Side-chain requirements for a nanobody against a histidine phosphatase family protein

A largely helical surface on this histidine phosphatase family protein poses a problem of mixed chemistry. Leucines lie among small alanine, glycine and serine residues, with acidic and basic side chains nearby, so a binder must cover uneven nonpolar ground while accommodating charged groups. The binder here is a nanobody, and each candidate is compared with the running best. Binding outcomes come from scoring the interfaces of predicted structures, so both are computed rather than measured.

Target sequence: MNEVTVILWRHAPTPDNAAGRLQGRSDTPAGESGLLLGSAAAGLILKKYGVPTRIFSSPLQRASATAQLLADAALAYQPESNLQVGEFGPTTVEVEIEDGINQRSYGVWEGMTLAEVHRHHPEELAIRNAGGDPDIPGWEAGHAVGKRVAEAITMRCMQTIKESQESVIPPVLVFTSHGSAIGTGVRNLLGVPEHEQLLGHLAHANWVELRFRTGAWTIERFNYGPS

Starting nanobody sequence: QWQLVESGGGLVQAGGSLRLSCTASGFTVSKVLVGWYRQTAGNEREWVALIRIRGKTDYADSVKGRFTISRDNAKNTVYLQMNSLKPEDTAVYYCTAPDVYSVRNPLIYWGQGTPVTVSS

The predicted pose of the binder on its target:
């Protein structure tokens, strides 16, 4: 089988999301009210795709806590009686950390609200809002984010295809990551120029479904999930 | 039909304690994430605590060290032990669970709520 289904899952909302703060690579705690929404999303993922072949996560707590909801739900999963024999995935799956799908570094803007950024850096915020890379310390350029995310996803797909050559069921890989990382990575995978505003909003706990087939990528669903 | 029923609310003086219960029917509490939320008039529901399938617990900062969530699988019940209560804890308390196994609406089930009043 030379086909892989890829689920790019945006982490559940955090308190800093509710406060409007830019988090970037800052490792803010999980355990917020959004984990209920993330658990509902995990249930929908299991219903649509079965138990994933592998679950990957960004190293940040908000992503790994969200991914763990899916791993936990998979442990408790009871397939519906109408599933065919052989469509059952493994009953357990663990979360694996994939550094390549980490969030964009926002540099010195991390911890600031957009209002604070606007007050202190209005010209650079306008560049960011236009899809460009502001000239601020520690900002990770969109091209660099897209490249590393796309490479990480592609490498895991290729590895899984090699390991699953005898399987009759296409593998399902879940990558739990962040809004900017997912959006920029998808553009890179599809060959869309990074300055183009072709992808819409991806809500927290929602996902993008991609298909990898013979080295080519297609987007099957965008912004699916509980929201 | 899936239901969540809260009980154990009431009037208590500041510094006192209450134990809330959330009894489920139609599904098994050990197979889903279960949470407690609270709501004051005119505000959105606020997360308080959760217990995960594997038993890990998490708490909002405002209640850490004072509240404890637990699960009794034999009774299909989740508890919220609330100690050192403050007037700010006055709210209607709801338990909640996501529908992990079904596409039925709603995706998230809520109880009817149990009111807690903490007097100064």

Residues are numbered sequentially along each chain, not by an antibody scheme.

The first candidate carries Arg54His in CDR2, where the arginine lies against target Asp72 and forms a salt bridge with it. Predicted binding is far weaker, and the variant cannot be placed reliably on the target. Histidine is shorter and mostly neutral, so it probably cannot maintain the ion pair.

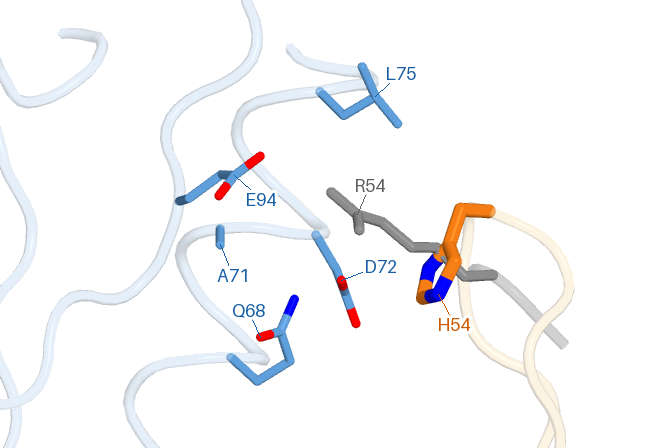
Arg54His is shown with the old side chain in gray, the new one in orange, and target residues including Ala71, Asp72 and Leu75 in blue. Throughout, dashed lines are the polar contacts of just the one model drawn; only those that persist from model to model count as bonds in the text.

Leu33Asp changes a CDR1 leucine that rests against target Ser39. This candidate ranks far worse and has no dependable binding mode. A likely cause is the cost of stripping water from a carboxylate near the target's leucines.

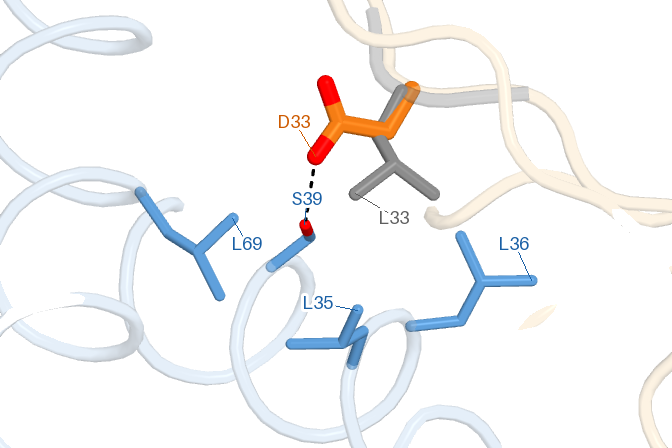
Leu33Asp is shown with target Leu35, Leu36, Ser39 and Leu69.

In CDR2, Ile53Leu replaces a side chain that contacts target Asp72 and Ala76. The variant is inferior by the score, and its position on the target is uncertain. Because the two residues are isomers of similar hydrophobicity, the position of the branch may matter here.

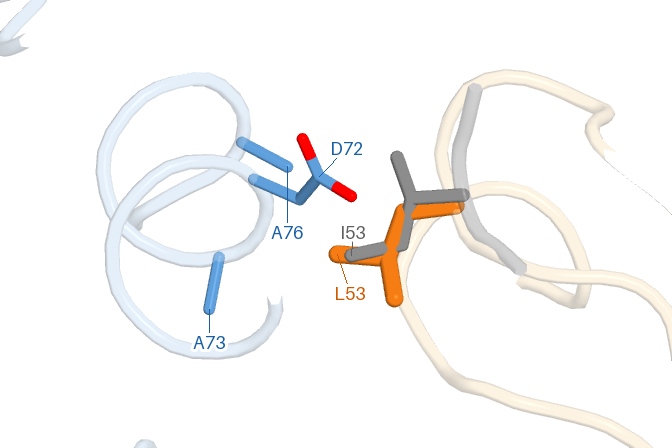
Ile53Leu appears beside target Asp72, Ala73 and Ala76.

Leu33Val returns to the CDR1 leucine that meets target Ser39. Predicted affinity is lower, with no reliable picture of the new contacts. Valine remains nonpolar but is a carbon shorter, and it may not reach the helix as well.

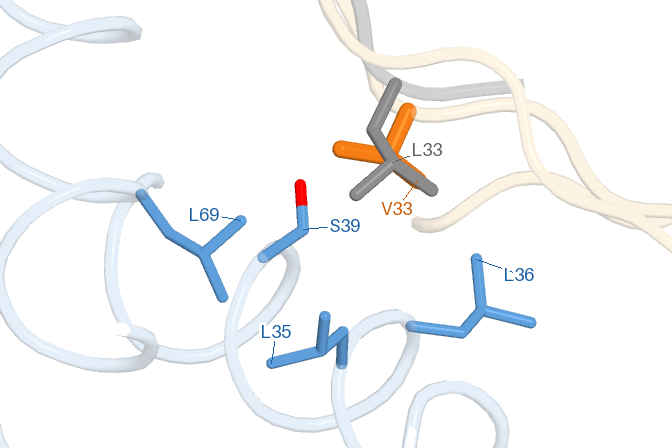
Leu33Val is drawn with target Leu35, Leu36, Ser39 and Leu69.

Pro98Gln alters a CDR3 proline seated against target Leu36, Ser39 and Ala40. The candidate is expected to be a far weaker binder, and no convincing complex emerges. The compact ring plausibly fits over the small target residues while restraining the loop, and a long, flexible glutamine would do neither.

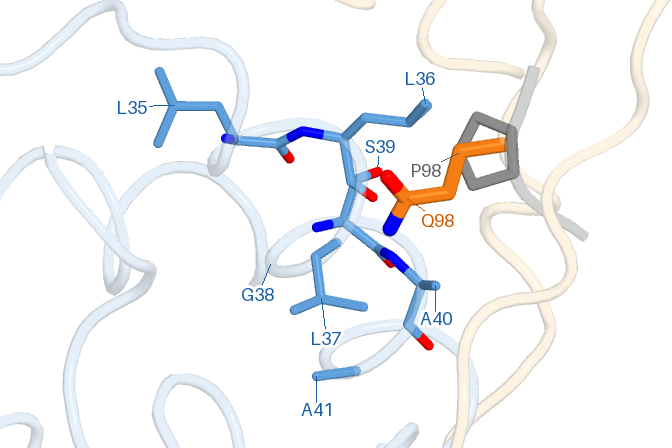
Pro98Gln is laid onto the earlier design's pose, near target Leu36, Ser39 and Ala40.

Ile53His puts an imidazole in place of the CDR2 isoleucine touching target Asp72 and Ala76. It ranks far worse, leaving the docking unresolved. Taken with the leucine variant, this suggests that both isoleucine's shape and its nonpolar character suit the site.

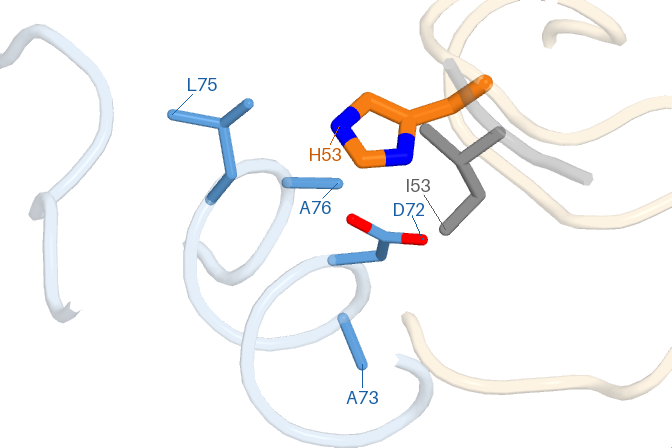
Ile53His is shown with target Asp72, Ala73, Leu75 and Ala76.

Val103Gly removes a CDR3 side chain that leans on target Lys47. Predicted binding is stronger, and this candidate becomes the running best. Gly103 only grazes target Leu44, while binder Ile53 gains a contact with target Ala73. Glycine offers little surface of its own, so the benefit may come from backbone freedom or reduced crowding that lets the nanobody settle differently.

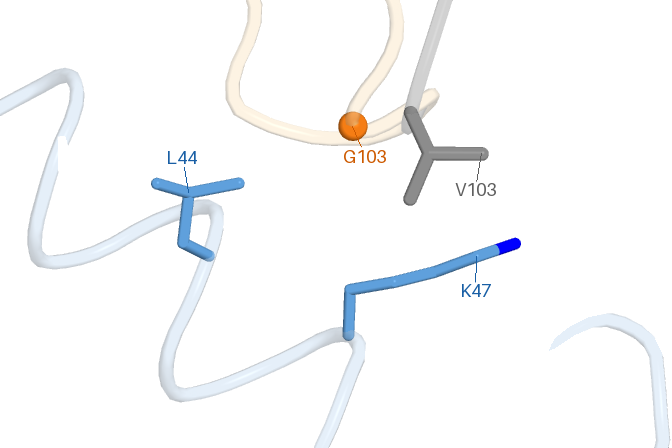
Val103Gly appears with target Leu44 and Lys47.

With Gly103 carried forward, Asp99Gly changes a CDR3 aspartate that has no consistent contact with the target. The result is far inferior by the score, and its binding geometry is uncertain. Target contacts do not explain the loss, though the aspartate may support a loop shape that glycine cannot hold.

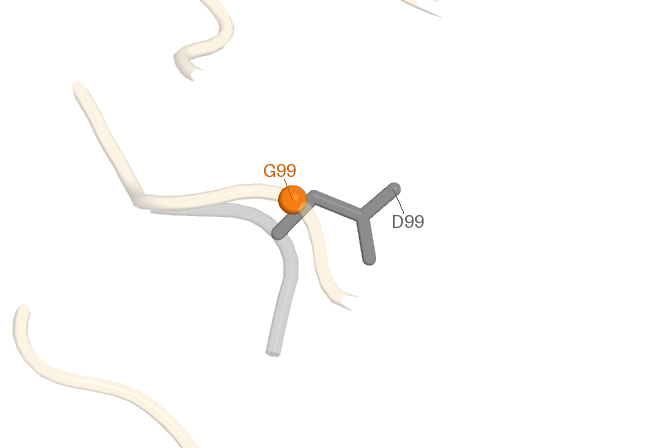
Asp99Gly is shown with no target residue close enough to be drawn.

Leu33Tyr introduces an aromatic ring at the CDR1 leucine, which in the running best touches target Leu35 and Ser39. Predicted affinity is far lower, and the model gives no trustworthy placement. Tyrosine is probably too bulky. Together, the aspartate, valine and tyrosine variants point to a space suited to a nonpolar residue of leucine's size.

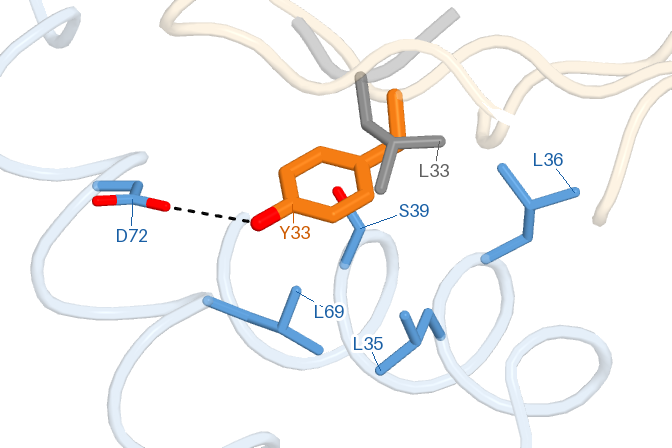
Leu33Tyr is drawn among target Leu35, Leu36, Ser39, Leu69 and Asp72.

Ala97Ser adds a hydroxyl to a CDR3 residue in marginal contact with target Leu36. The candidate ranks worse. Ser97 makes no persistent contact with the target, but so little contact is lost that an effect on the base of the loop is also plausible.

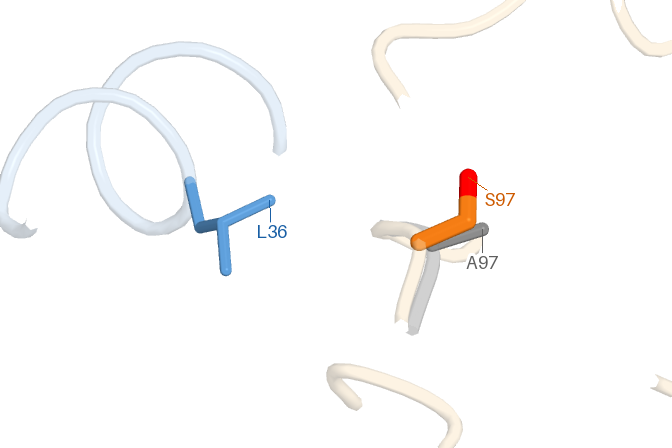
Ala97Ser is shown beside target Leu36.

Further along CDR3, Leu107Met replaces a leucine lying against target Leu44 and Pro226. Predicted binding is far weaker, and the new contacts cannot be assigned with confidence. Methionine is also hydrophobic, so its longer, more flexible chain is the likelier difficulty.

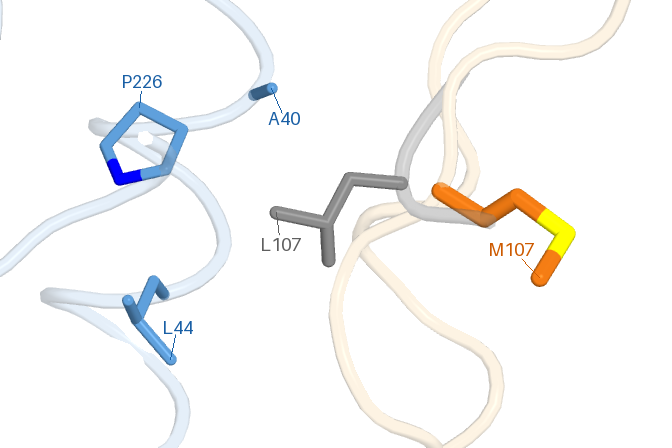
Leu107Met appears with target Ala40, Leu44 and Pro226.

Leu50Asn places an amide in CDR2, where the leucine of the running best contacts target Glu32. This variant is superior by the score and takes over as the running best. Asn50 forms a hydrogen bond to the backbone of target Glu32, while binder Leu33 loses its contact with target Ser39. The amide is close to leucine in size, and its directional bond apparently outweighs the lost packing.

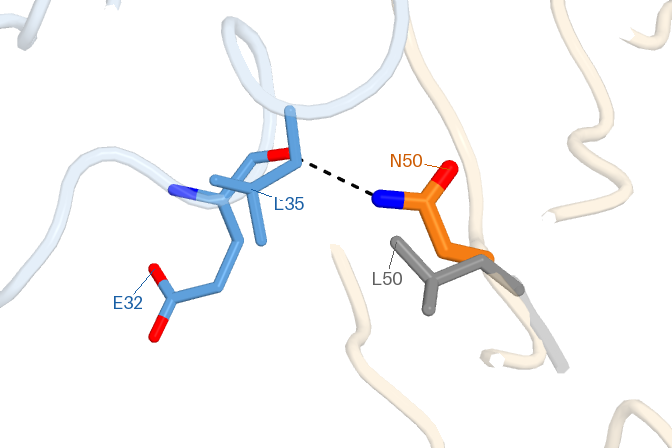
Leu50Asn is shown with target Glu32 and Leu35.

In the design now carrying Leu50Asn/Val103Gly, Pro98Ser replaces the CDR3 ring that meets target Leu36, Ser39 and Ala40. A far weaker binder is expected, and the bound arrangement is poorly defined. Since a small polar residue fares badly as well as a long one, excess bulk alone is unlikely to explain this position's sensitivity.

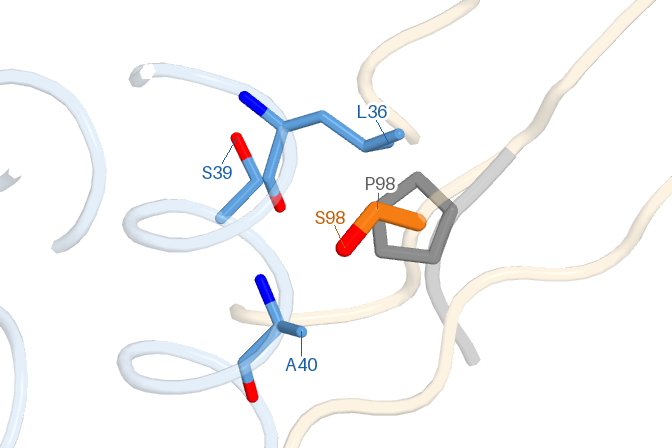
Pro98Ser is overlaid on the earlier design's pose, with target Leu36, Ser39 and Ala40.

Ile108Ser changes a CDR3 isoleucine that covers target Leu36 and Ala40. The candidate ranks far worse, with no credible docking. Serine is small and polar, and it would presumably leave this hydrophobic part of the helix poorly covered.

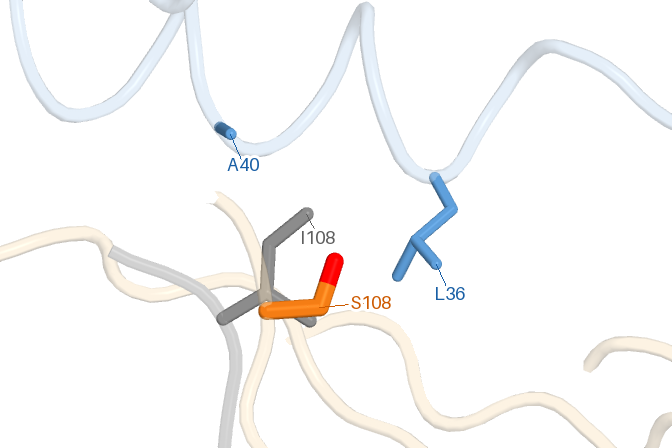
Ile108Ser is drawn beside target Leu36 and Ala40.

Asp58Glu lengthens an acidic CDR2 side chain that touches target Glu32 despite their like charges. Predicted affinity is far lower. Glu58 remains near that negative charge, binder Asn50 loses its hydrogen bond to the target backbone, and binder Leu33 parts from target Leu35, although binder Arg54 gains a contact with target Leu75. The extra methylene seems to disturb the neighboring interface without relieving the repulsion.

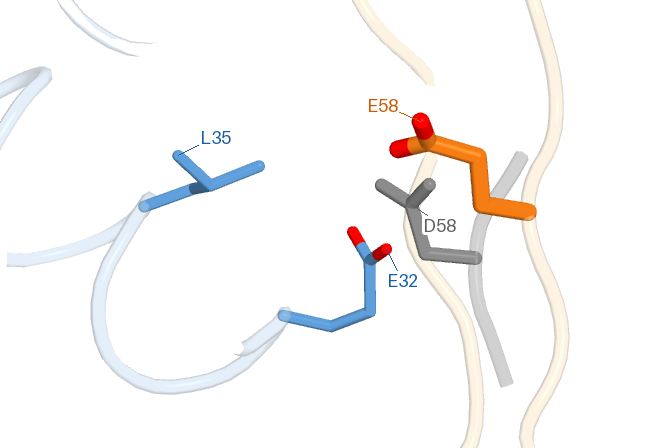
Asp58Glu appears with target Glu32 and Leu35.

Leu107Pro puts a ring at the CDR3 position where leucine contacts target Leu44 and Pro226. Predicted binding is far stronger, making this the running best. Pro107 keeps both partners. Binder Val100 now reaches target Leu44 and forms a hydrogen bond through its backbone to target Lys47, and binder Tyr101 also settles against that lysine. In contrast to flexible methionine, proline probably holds CDR3 in a shape that brings more of the loop onto the helix.

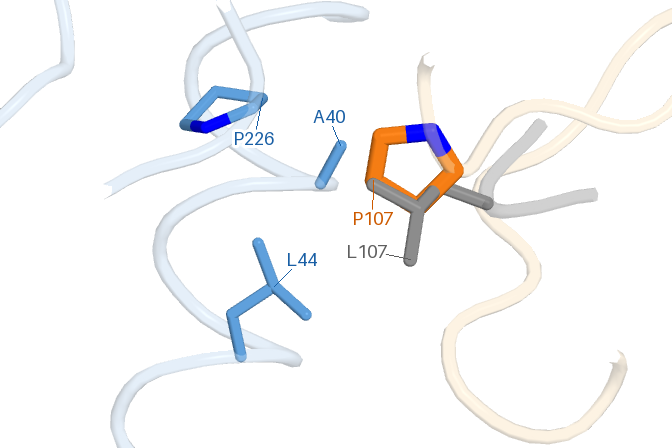
Leu107Pro is shown with target Ala40, Leu44 and Pro226.

With Pro107 retained, Pro98Ala alters the other CDR3 proline, which now rests on target Ser39 and Ala40. The variant is far inferior by the score and cannot be positioned with confidence. Alanine is small and nonpolar, yet it fares poorly, as glutamine and serine do, which implies a need for the ring's shape or its restraint of the backbone.

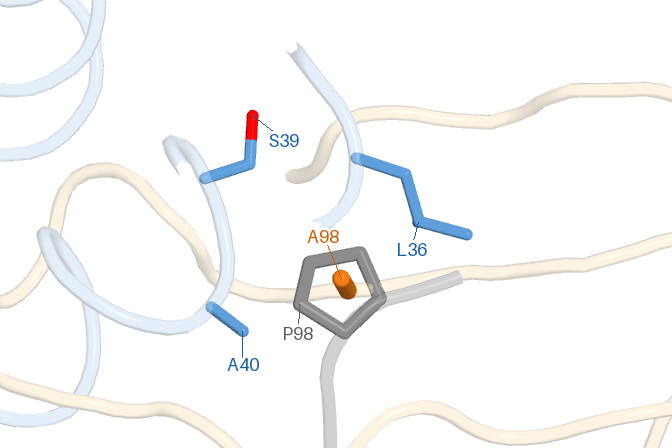
Pro98Ala is laid onto the earlier design's pose, beside target Leu36, Ser39 and Ala40.

The best design overall is Leu50Asn/Val103Gly/Leu107Pro. It ranks far better than the starting nanobody, and its interface is predicted with confidence.

Final nanobody sequence: QWQLVESGGGLVQAGGSLRLSCTASGFTVSKVLVGWYRQTAGNEREWVANIRIRGKTDYADSVKGRFTISRDNAKNTVYLQMNSLKPEDTAVYYCTAPDVYSGRNPPIYWGQGTPVTVSS

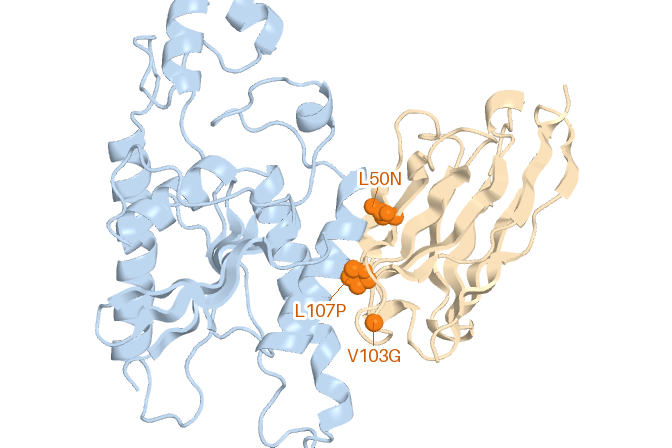
The whole final complex is shown with the target in pale blue, the binder in pale orange, and the side chains that differ from the start as orange spheres.

The predictions favor a binder that covers the target's helical stretch from Leu35 to Leu44 with closely fitted, mostly nonpolar side chains. In the final model, target Leu36 is surrounded by binder Leu33, Tyr37, Thr96, Ile108 and Trp110, and binder Leu33 also touches target Leu35 and Ser39. Of these binder positions, only 33 and 108 are varied, and they favor leucine and isoleucine, respectively. CDR3 does best with proline at 98 over target Ser39 and Ala40, proline at 107 against target Leu44 and Pro226, and glycine at 103, with binder Val100 and Tyr101 engaging target Lys47. Binder Ala97 and Asp99 appear worth keeping despite making little or no contact.

Around this core, the predictions favor asparagine at binder position 50, bonded to the backbone of target Glu32, much as binder Tyr37 bonds to the backbone of target Ser33. Against target Asp72, they prefer isoleucine at 53 and arginine at 54, although the final model shows the arginine packing without its initial salt bridge. They disfavor a charged, shorter or aromatic residue at binder position 33, leucine at 53, histidine at 53 or 54, a longer acid at 58, methionine at 107, a small polar residue at 108, and every replacement tried for Pro98.